# Nanobody recognition of a solute-binding protein family 3 domain from *Spirochaeta lutea*

The target is the solute-binding protein family 3/N-terminal domain-containing protein from *Spirochaeta lutea*, and the binder is a nanobody (VHH).

Target sequence, possibly one domain of the protein: MMAGSLIMSACSDSETRALDLPVEELIVTRGRFGVIQPHYARIHEEADSSSRVVDLVRRGGVVELIEAAPFETLERGSVDYWYSVAYSIVLPNGSPQSREGWIFGQDLVLFTTRARAQNASAQLGDGVYGHE

Starting nanobody, numbered sequentially along the chain: QVQLQESGGGLVQAGGSLRLSCAVSGSISSIPAMDWYRQAPGKQRELVASLFIDGIRDYADSVKGRFTITRDNAKNTVYLQMNSLKPEDTAVYYCHALFLGKSGLLRLESYWGQGTQVTVSS

Co-folded model of the target and the binder:
Amino acid sequence: MMAGSLIMSACSDSETRALDLPVEELIVTRGRFGVIQPHYARIHEEADSSSRVVDLVRRGGVVELIEAAPFETLERGSVDYWYSVAYSIVLPNGSPQSREGWIFGQDLVLFTTRARAQNASAQLGDGVYGHE
Amino acid sequence: QVQLQESGGGLVQAGGSLRLSCAVSGSISSIPAMDWYRQAPGKQRELVASLFIDGIRDYADSVKGRFTITRDNAKNTVYLQMNSLKPEDTAVYYCHALFLGKSGLLRLESYWGQGTQVTVSS
């Protein structure tokens, strides 16, 4: 076991560095697009449920993930990340507007491409969407 | 300026009922959501019930089947009927409203009441 101590010391360095990847690479691994699951999801000003709600988005809405908070949070009995997302609304004058805000990951199912998210959105109205 | 005032809190034995009221006053625009939150000592504030402008209601799992949110538009008042109360329901209950902002951005604006204490004894 004494000779193994030097070998174990060398192995620990490489695994530690892999766990320090930037938040943007976590988004690439988990997906870049989300589909809203509840009838209404709340968009927050910050990655915190006590922060101001700035928007409501409906089930089936497709959002683009910008970043994940660098920590997990327990909300509504579930452990997940907060995500900063981009989404679009249409103003009364017909103009589209891009907005950004924070949403808790429990409200999303994640996809790697917009096309897959759009397909999942189309399926959500009448059934349980099972991609998790 | 919008104001929310809760009432109807108090002390009740487990298994009992209370009805909370939230009176909305001031300049009132479209209200996409009216909510009840609660905060127990030492815990984060949590969403308990929501009533959306299209009539959809949503509840935290811990209160489904026991709590009912309703609205009386003539009185500009939202209610939370709380039945089969448990000691775990002990908290300060807050009324919350999301109002459609008047700016060209159509952002929601968040307003809170002062809170009303609910205490459920065993």

Every structure and outcome below is a structure prediction model's view of the interface; nothing was measured in a laboratory.

## 1. F52W

The first replacement put tryptophan at F52, in CDR2 of the nanobody. It brought a large predicted loss of binding against the working design, at this stage the starting one, which was therefore kept. F52 had rested its aromatic ring against the target's Y40 and L56. With W52 the model could no longer place the nanobody on the target with confidence, so no new contacts can be read. Tryptophan is also aromatic but larger, and the likeliest reason is that this site has little room for the extra bulk.

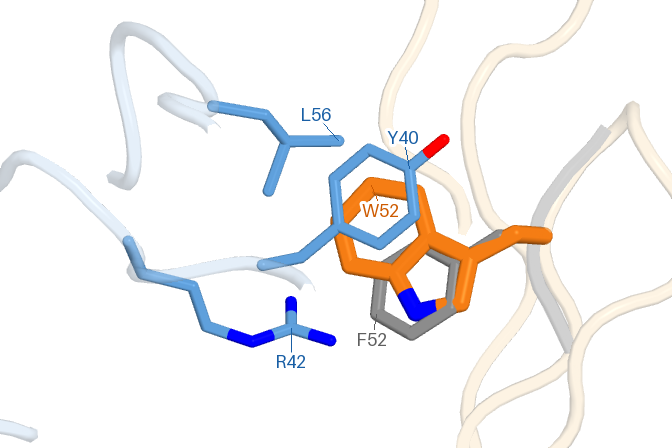
F52W, with the old side chain in gray, the new one in orange, and target residues Y40, R42 and L56 in blue, the variant being laid onto the earlier design's pose. Dashes in these pictures mark polar contacts in a single prediction; the text counts only contacts that most of the models share.

## 2. G104P

This replacement exchanged glycine for proline at position 104, in CDR3. It was predicted to improve binding, and P104 was carried into the working design. Neither the glycine nor the proline made a steady contact with the target, and the one recorded change lay elsewhere: the binder's I56, in CDR2, no longer rested on the target's Y40. The contacts therefore do not explain the gain. Proline is more rigid than glycine, so a steadier CDR3 is a possible reason, though only an inference.

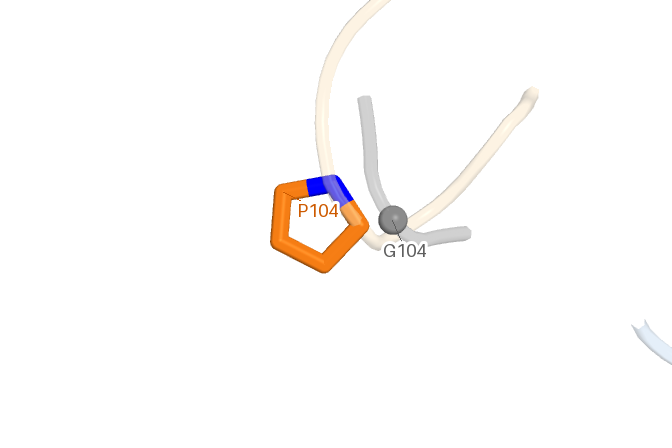
G104P in close-up, with no target residue near enough to be drawn.

## 3. M34V

Here valine replaced methionine at position 34, in CDR1. Predicted binding was essentially unchanged, and the working design kept M34. Neither side chain touched the target steadily. Both are nonpolar, and the exchange mainly trims length, which probably matters little at a position without a direct role in the interface.

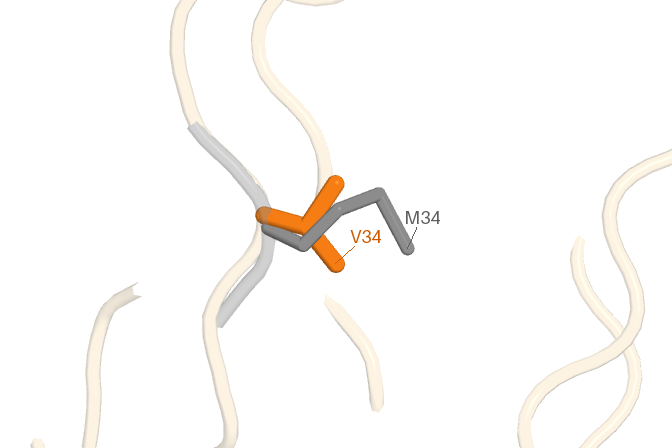
M34V in close-up, with no target residue near enough to be drawn.

## 4. S110P

Proline took the place of serine at position 110, late in CDR3. The replacement was predicted to impair binding, and S110 stayed in the working design. The serine had only grazed the target's R52 and V53. P110 lay more firmly against R52 but had no recorded contact with V53. More contact with one residue was thus no improvement overall. Proline's side chain cannot hydrogen-bond, which may make it a poor partner for this partly polar spot.

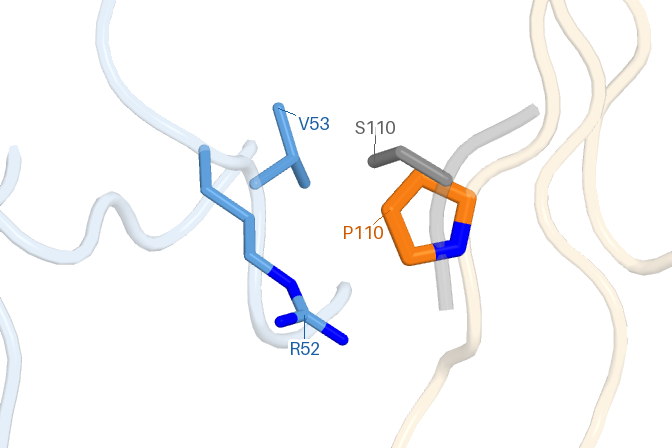
S110P beside target residues R52 and V53.

## 5. D35W

At position 35, in CDR1, tryptophan replaced aspartate. A large predicted loss followed, and the working design retained D35. The aspartate had formed a salt bridge with the target's R42. Once it was gone, the model gave no trustworthy placement of the nanobody. Tryptophan carries no negative charge to pair with the arginine, and it is far bulkier; either difference, or both, could account for the result.

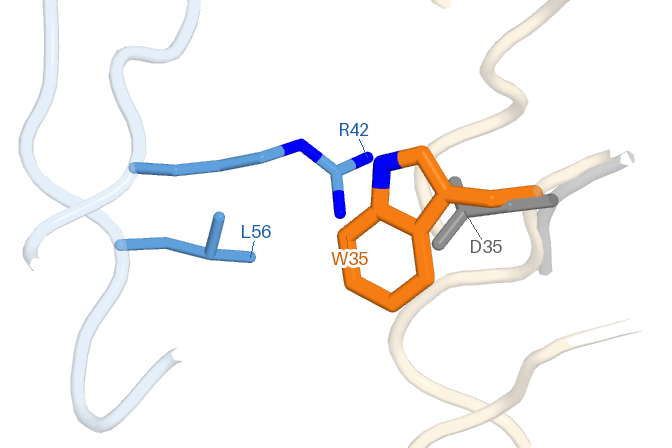
D35W beside target residues R42 and L56, the variant being laid onto the earlier design's pose.

## 6. F52L

Position 52 in CDR2 was revisited, this time with leucine. The replacement was predicted to destabilize the complex strongly, so F52 remained. In the working design the phenylalanine still lay against the target's Y40 and L56; with L52, the predicted placement again became unreliable. Leucine is nonpolar but smaller and not aromatic. Taken with F52W, this suggests that greasiness alone is not enough here, and that a ring of phenylalanine's size suits the site better than a larger or smaller side chain.

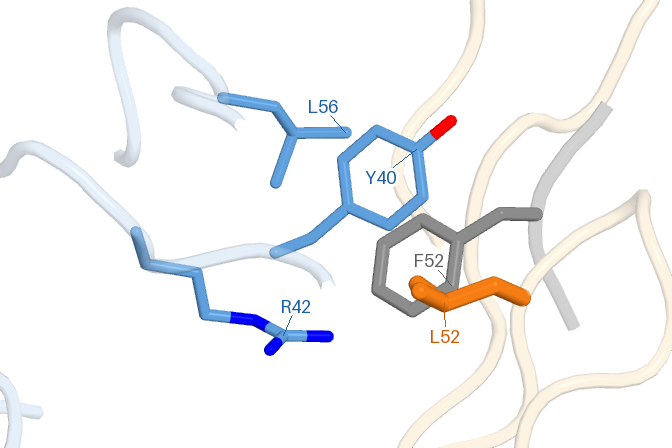
F52L beside target residues Y40, R42 and L56.

## 7. S110N

Asparagine was the next side chain placed at position 110 in CDR3. It gave a predicted gain, and N110 joined P104 in the working design. Where the serine had only brushed the target's R52 and V53, N110 lay against both, and its side chain formed a hydrogen bond to the backbone of V53. Asparagine is polar like serine but longer, which probably lets it make a contact that serine did not and that proline's side chain cannot.

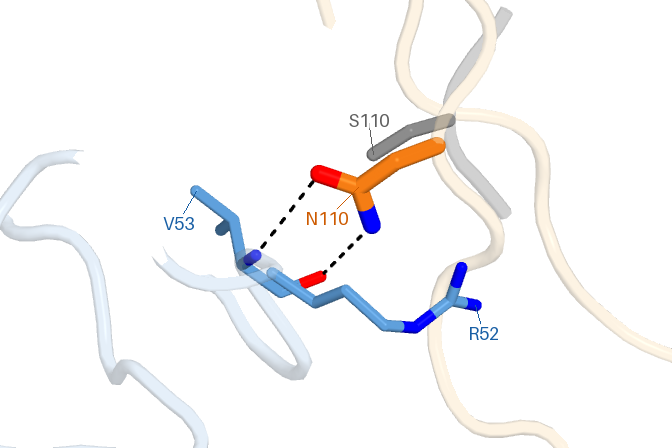
S110N beside target residues R52 and V53.

## 8. P32E

In CDR1, glutamate replaced proline at position 32. Binding was predicted to improve, and E32 entered the working design alongside P104 and N110. The local contacts hardly moved: proline had touched the target's L56 only lightly, and glutamate did the same. They do not explain the gain. One possibility is longer-range attraction, since glutamate is negatively charged and this face of the target carries several arginines, among them R42, R52 and R58.

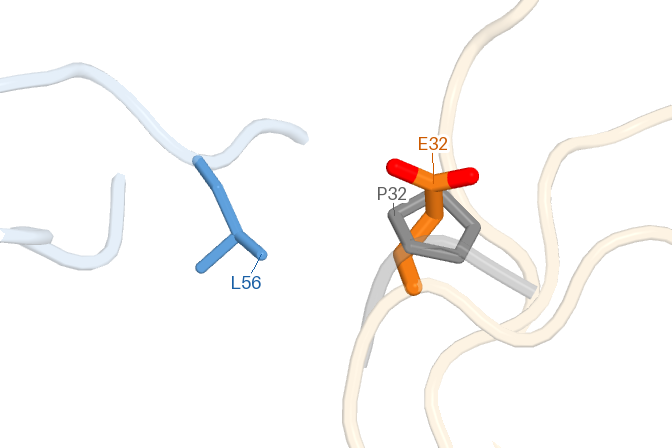
P32E beside target residue L56.

## 9. L105R

This replacement introduced arginine for leucine at position 105, in CDR3. It left predicted binding about level, and L105 was kept. The leucine's recorded contact was a hydrogen bond from its backbone to the target's R99, and R105 preserved it. The new side chain did bring a positive charge close to the positive charge of R99, normally an unfavorable pairing. The retained backbone bond may be why the cost was not visible.

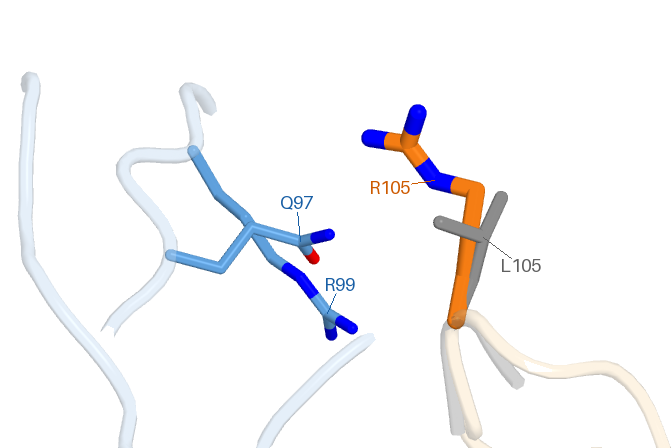
L105R beside target residues Q97 and R99.

## 10. L106Q

Glutamine replaced leucine at the neighboring CDR3 position, 106. The prediction showed no meaningful change, and the working design went on with L106. The leucine had lain against the target's P92, and Q106 did so too. Glutamine is polar but similar in size, so it can probably cover the proline about as well.

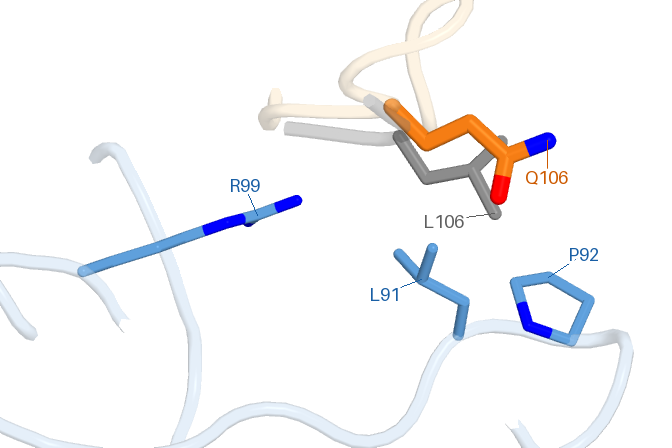
L106Q beside target residues L91, P92 and R99.

## 11. E32I

Isoleucine was now tried in place of the glutamate at position 32 in CDR1. It produced a predicted loss, and E32 stayed. I32 touched the target's L56 as lightly as E32 had. Elsewhere, the salt bridge between the binder's D54 and the target's R58 disappeared, while the backbone of the binder's R45 gained a hydrogen bond to the target's S49. Isoleucine has no charge, so the result fits the idea that a negative charge helps at this position, without proving it.

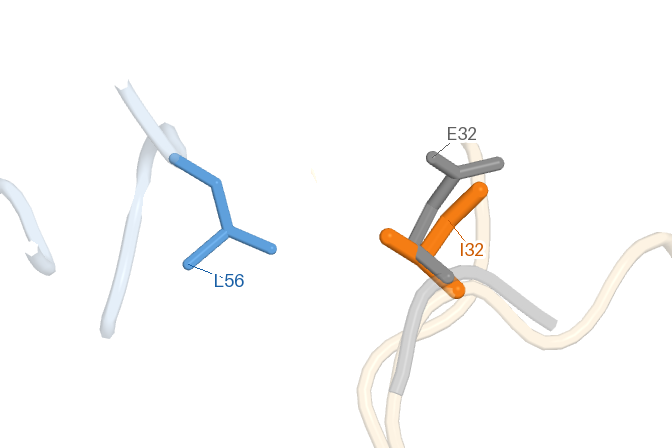
E32I beside target residue L56.

## 12. N110R

Arginine replaced asparagine at position 110 in CDR3. The predicted loss was large, and N110 was retained. The asparagine had lain against the target's R52 and V53 and hydrogen-bonded to the backbone of V53; with R110, no dependable placement remained from which to read contacts. Arginine is longer and positively charged, and setting it next to R52 would probably cause repulsion.

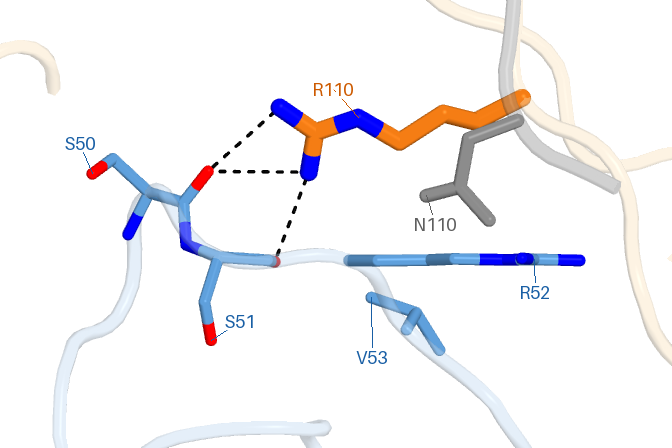
N110R beside target residues S50, S51, R52 and V53.

## 13. S50I

In CDR2, isoleucine replaced serine at position 50. This was predicted to impair binding severely, and the working design kept its serine. The binder's S50 had hydrogen-bonded to the target's R42, whereas I50 only lay against that arginine. The whole nanobody also shifted on the target: its Y37 gained a hydrogen bond to R42, but its D54 lost the salt bridge with R58. Isoleucine is bulkier and cannot hydrogen-bond through its side chain, a poor exchange beside an arginine.

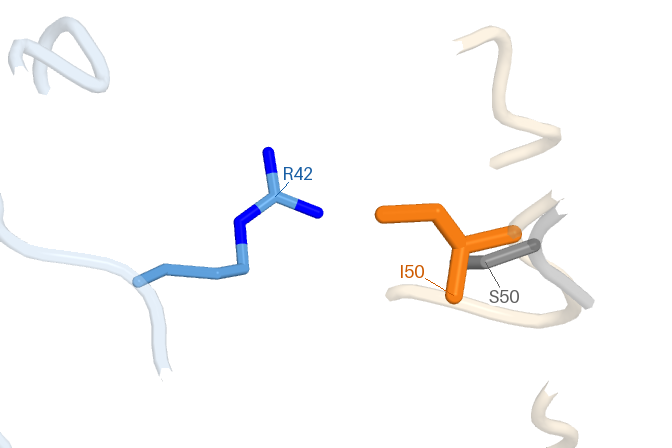
S50I beside target residue R42.

## 14. L108N

Asparagine replaced leucine at position 108, in CDR3. A large predicted loss resulted, and L108 was kept. The leucine had covered the target's V54, D55 and L56, while its backbone hydrogen-bonded to the backbone of V54. N108 had none of these contacts, only a backbone hydrogen bond to R52. Other losses accompanied it: the D54 salt bridge with R58, the L105 backbone bond to R99, and the contact of L106 with P92. The binder's R45 gained a backbone bond to S49. A polar side chain is probably a weak substitute for leucine against V54 and L56.

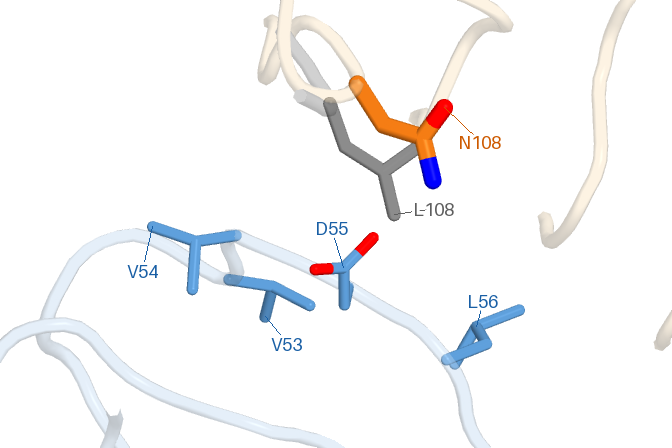
L108N beside target residues V53, V54, D55 and L56.

## 15. N110W

Tryptophan was the last side chain tested at position 110 in CDR3. It was predicted to destabilize the complex strongly, leaving N110 in place. W110 still lay against the target's R52, but the contact with V53 and the hydrogen bond to its backbone were both gone. Tryptophan is much larger than asparagine, and its bulk probably does not suit a spot where a modest polar side chain had served.

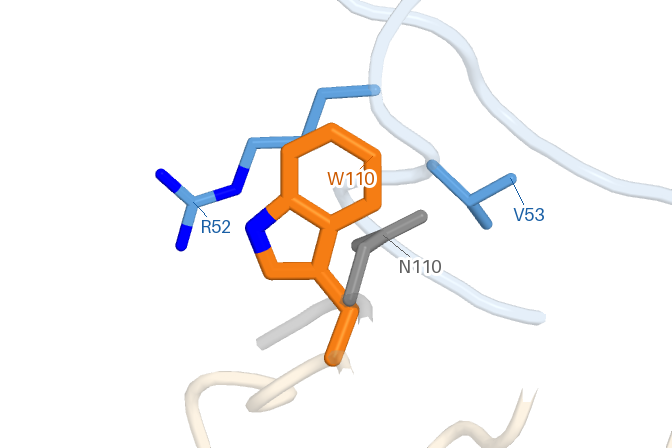
N110W beside target residues R52 and V53.

## 16. L98R

The final replacement put arginine at L98, in CDR3. The predicted loss was again large, and L98 was kept. The leucine had rested on the target's V53 and L56, and with R98 the model found no placement it could support. A positive charge is likely to be unwelcome against two nonpolar side chains, especially on a surface already rich in arginine.

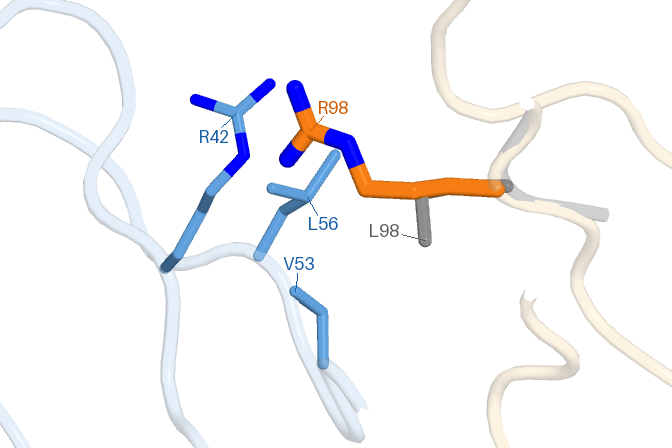
L98R beside target residues R42, V53 and L56, the variant being laid onto the earlier design's pose.

## The final design

The best design was the one reached at trial 8, which differs from the start by P32E/G104P/S110N. Together these were predicted to improve binding greatly over the starting nanobody.

Final nanobody: QVQLQESGGGLVQAGGSLRLSCAVSGSISSIEAMDWYRQAPGKQRELVASLFIDGIRDYADSVKGRFTITRDNAKNTVYLQMNSLKPEDTAVYYCHALFLGKSPLLRLENYWGQGTQVTVSS

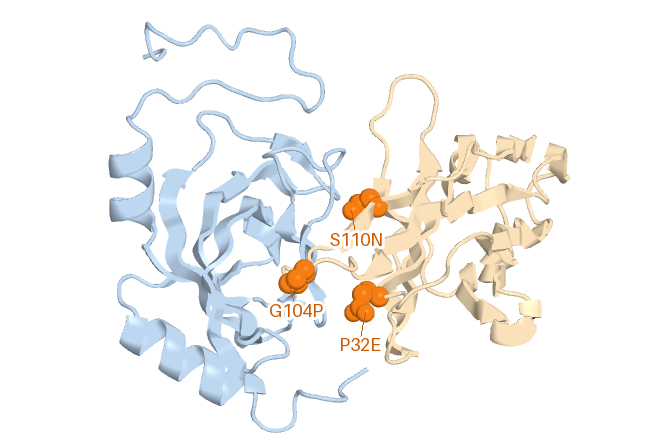
The whole final complex, with the target in pale blue, the nanobody in pale orange, and the side chains that differ from the start as orange spheres.

## What this target wants from a binder

The predictions favor a nonpolar core framed by charge and hydrogen bonding. At the core, F52 meets Y40 and L56, and both a larger and a smaller replacement failed there in the model. L98 against V53 and L56, and L108 against V54, D55 and L56, appear to need nonpolar side chains, though each was tested with only one polar or charged alternative.

Around the core, the target's arginines favor acids and small polar groups. D35 pairs with R42, and S50 hydrogen-bonds to it; the single replacement tried at each was costly. D54 pairs with R58, and the binder's R107 with the target's D55, but neither was varied, so their importance is only expected. Position 110 favors asparagine, which reaches R52 and V53; serine was predicted to be weaker, proline weaker than serine, and arginine and tryptophan far worse than asparagine.

Glutamate at 32 and proline at 104 were each predicted to help, for reasons the contacts do not settle. Positions 34, 105 and 106 tolerated the one change each received. The main things to avoid are added positive charge beside the target's arginines at positions 98 and 110, excess bulk at 52 and 110, and the loss of polar or acidic partners for R42.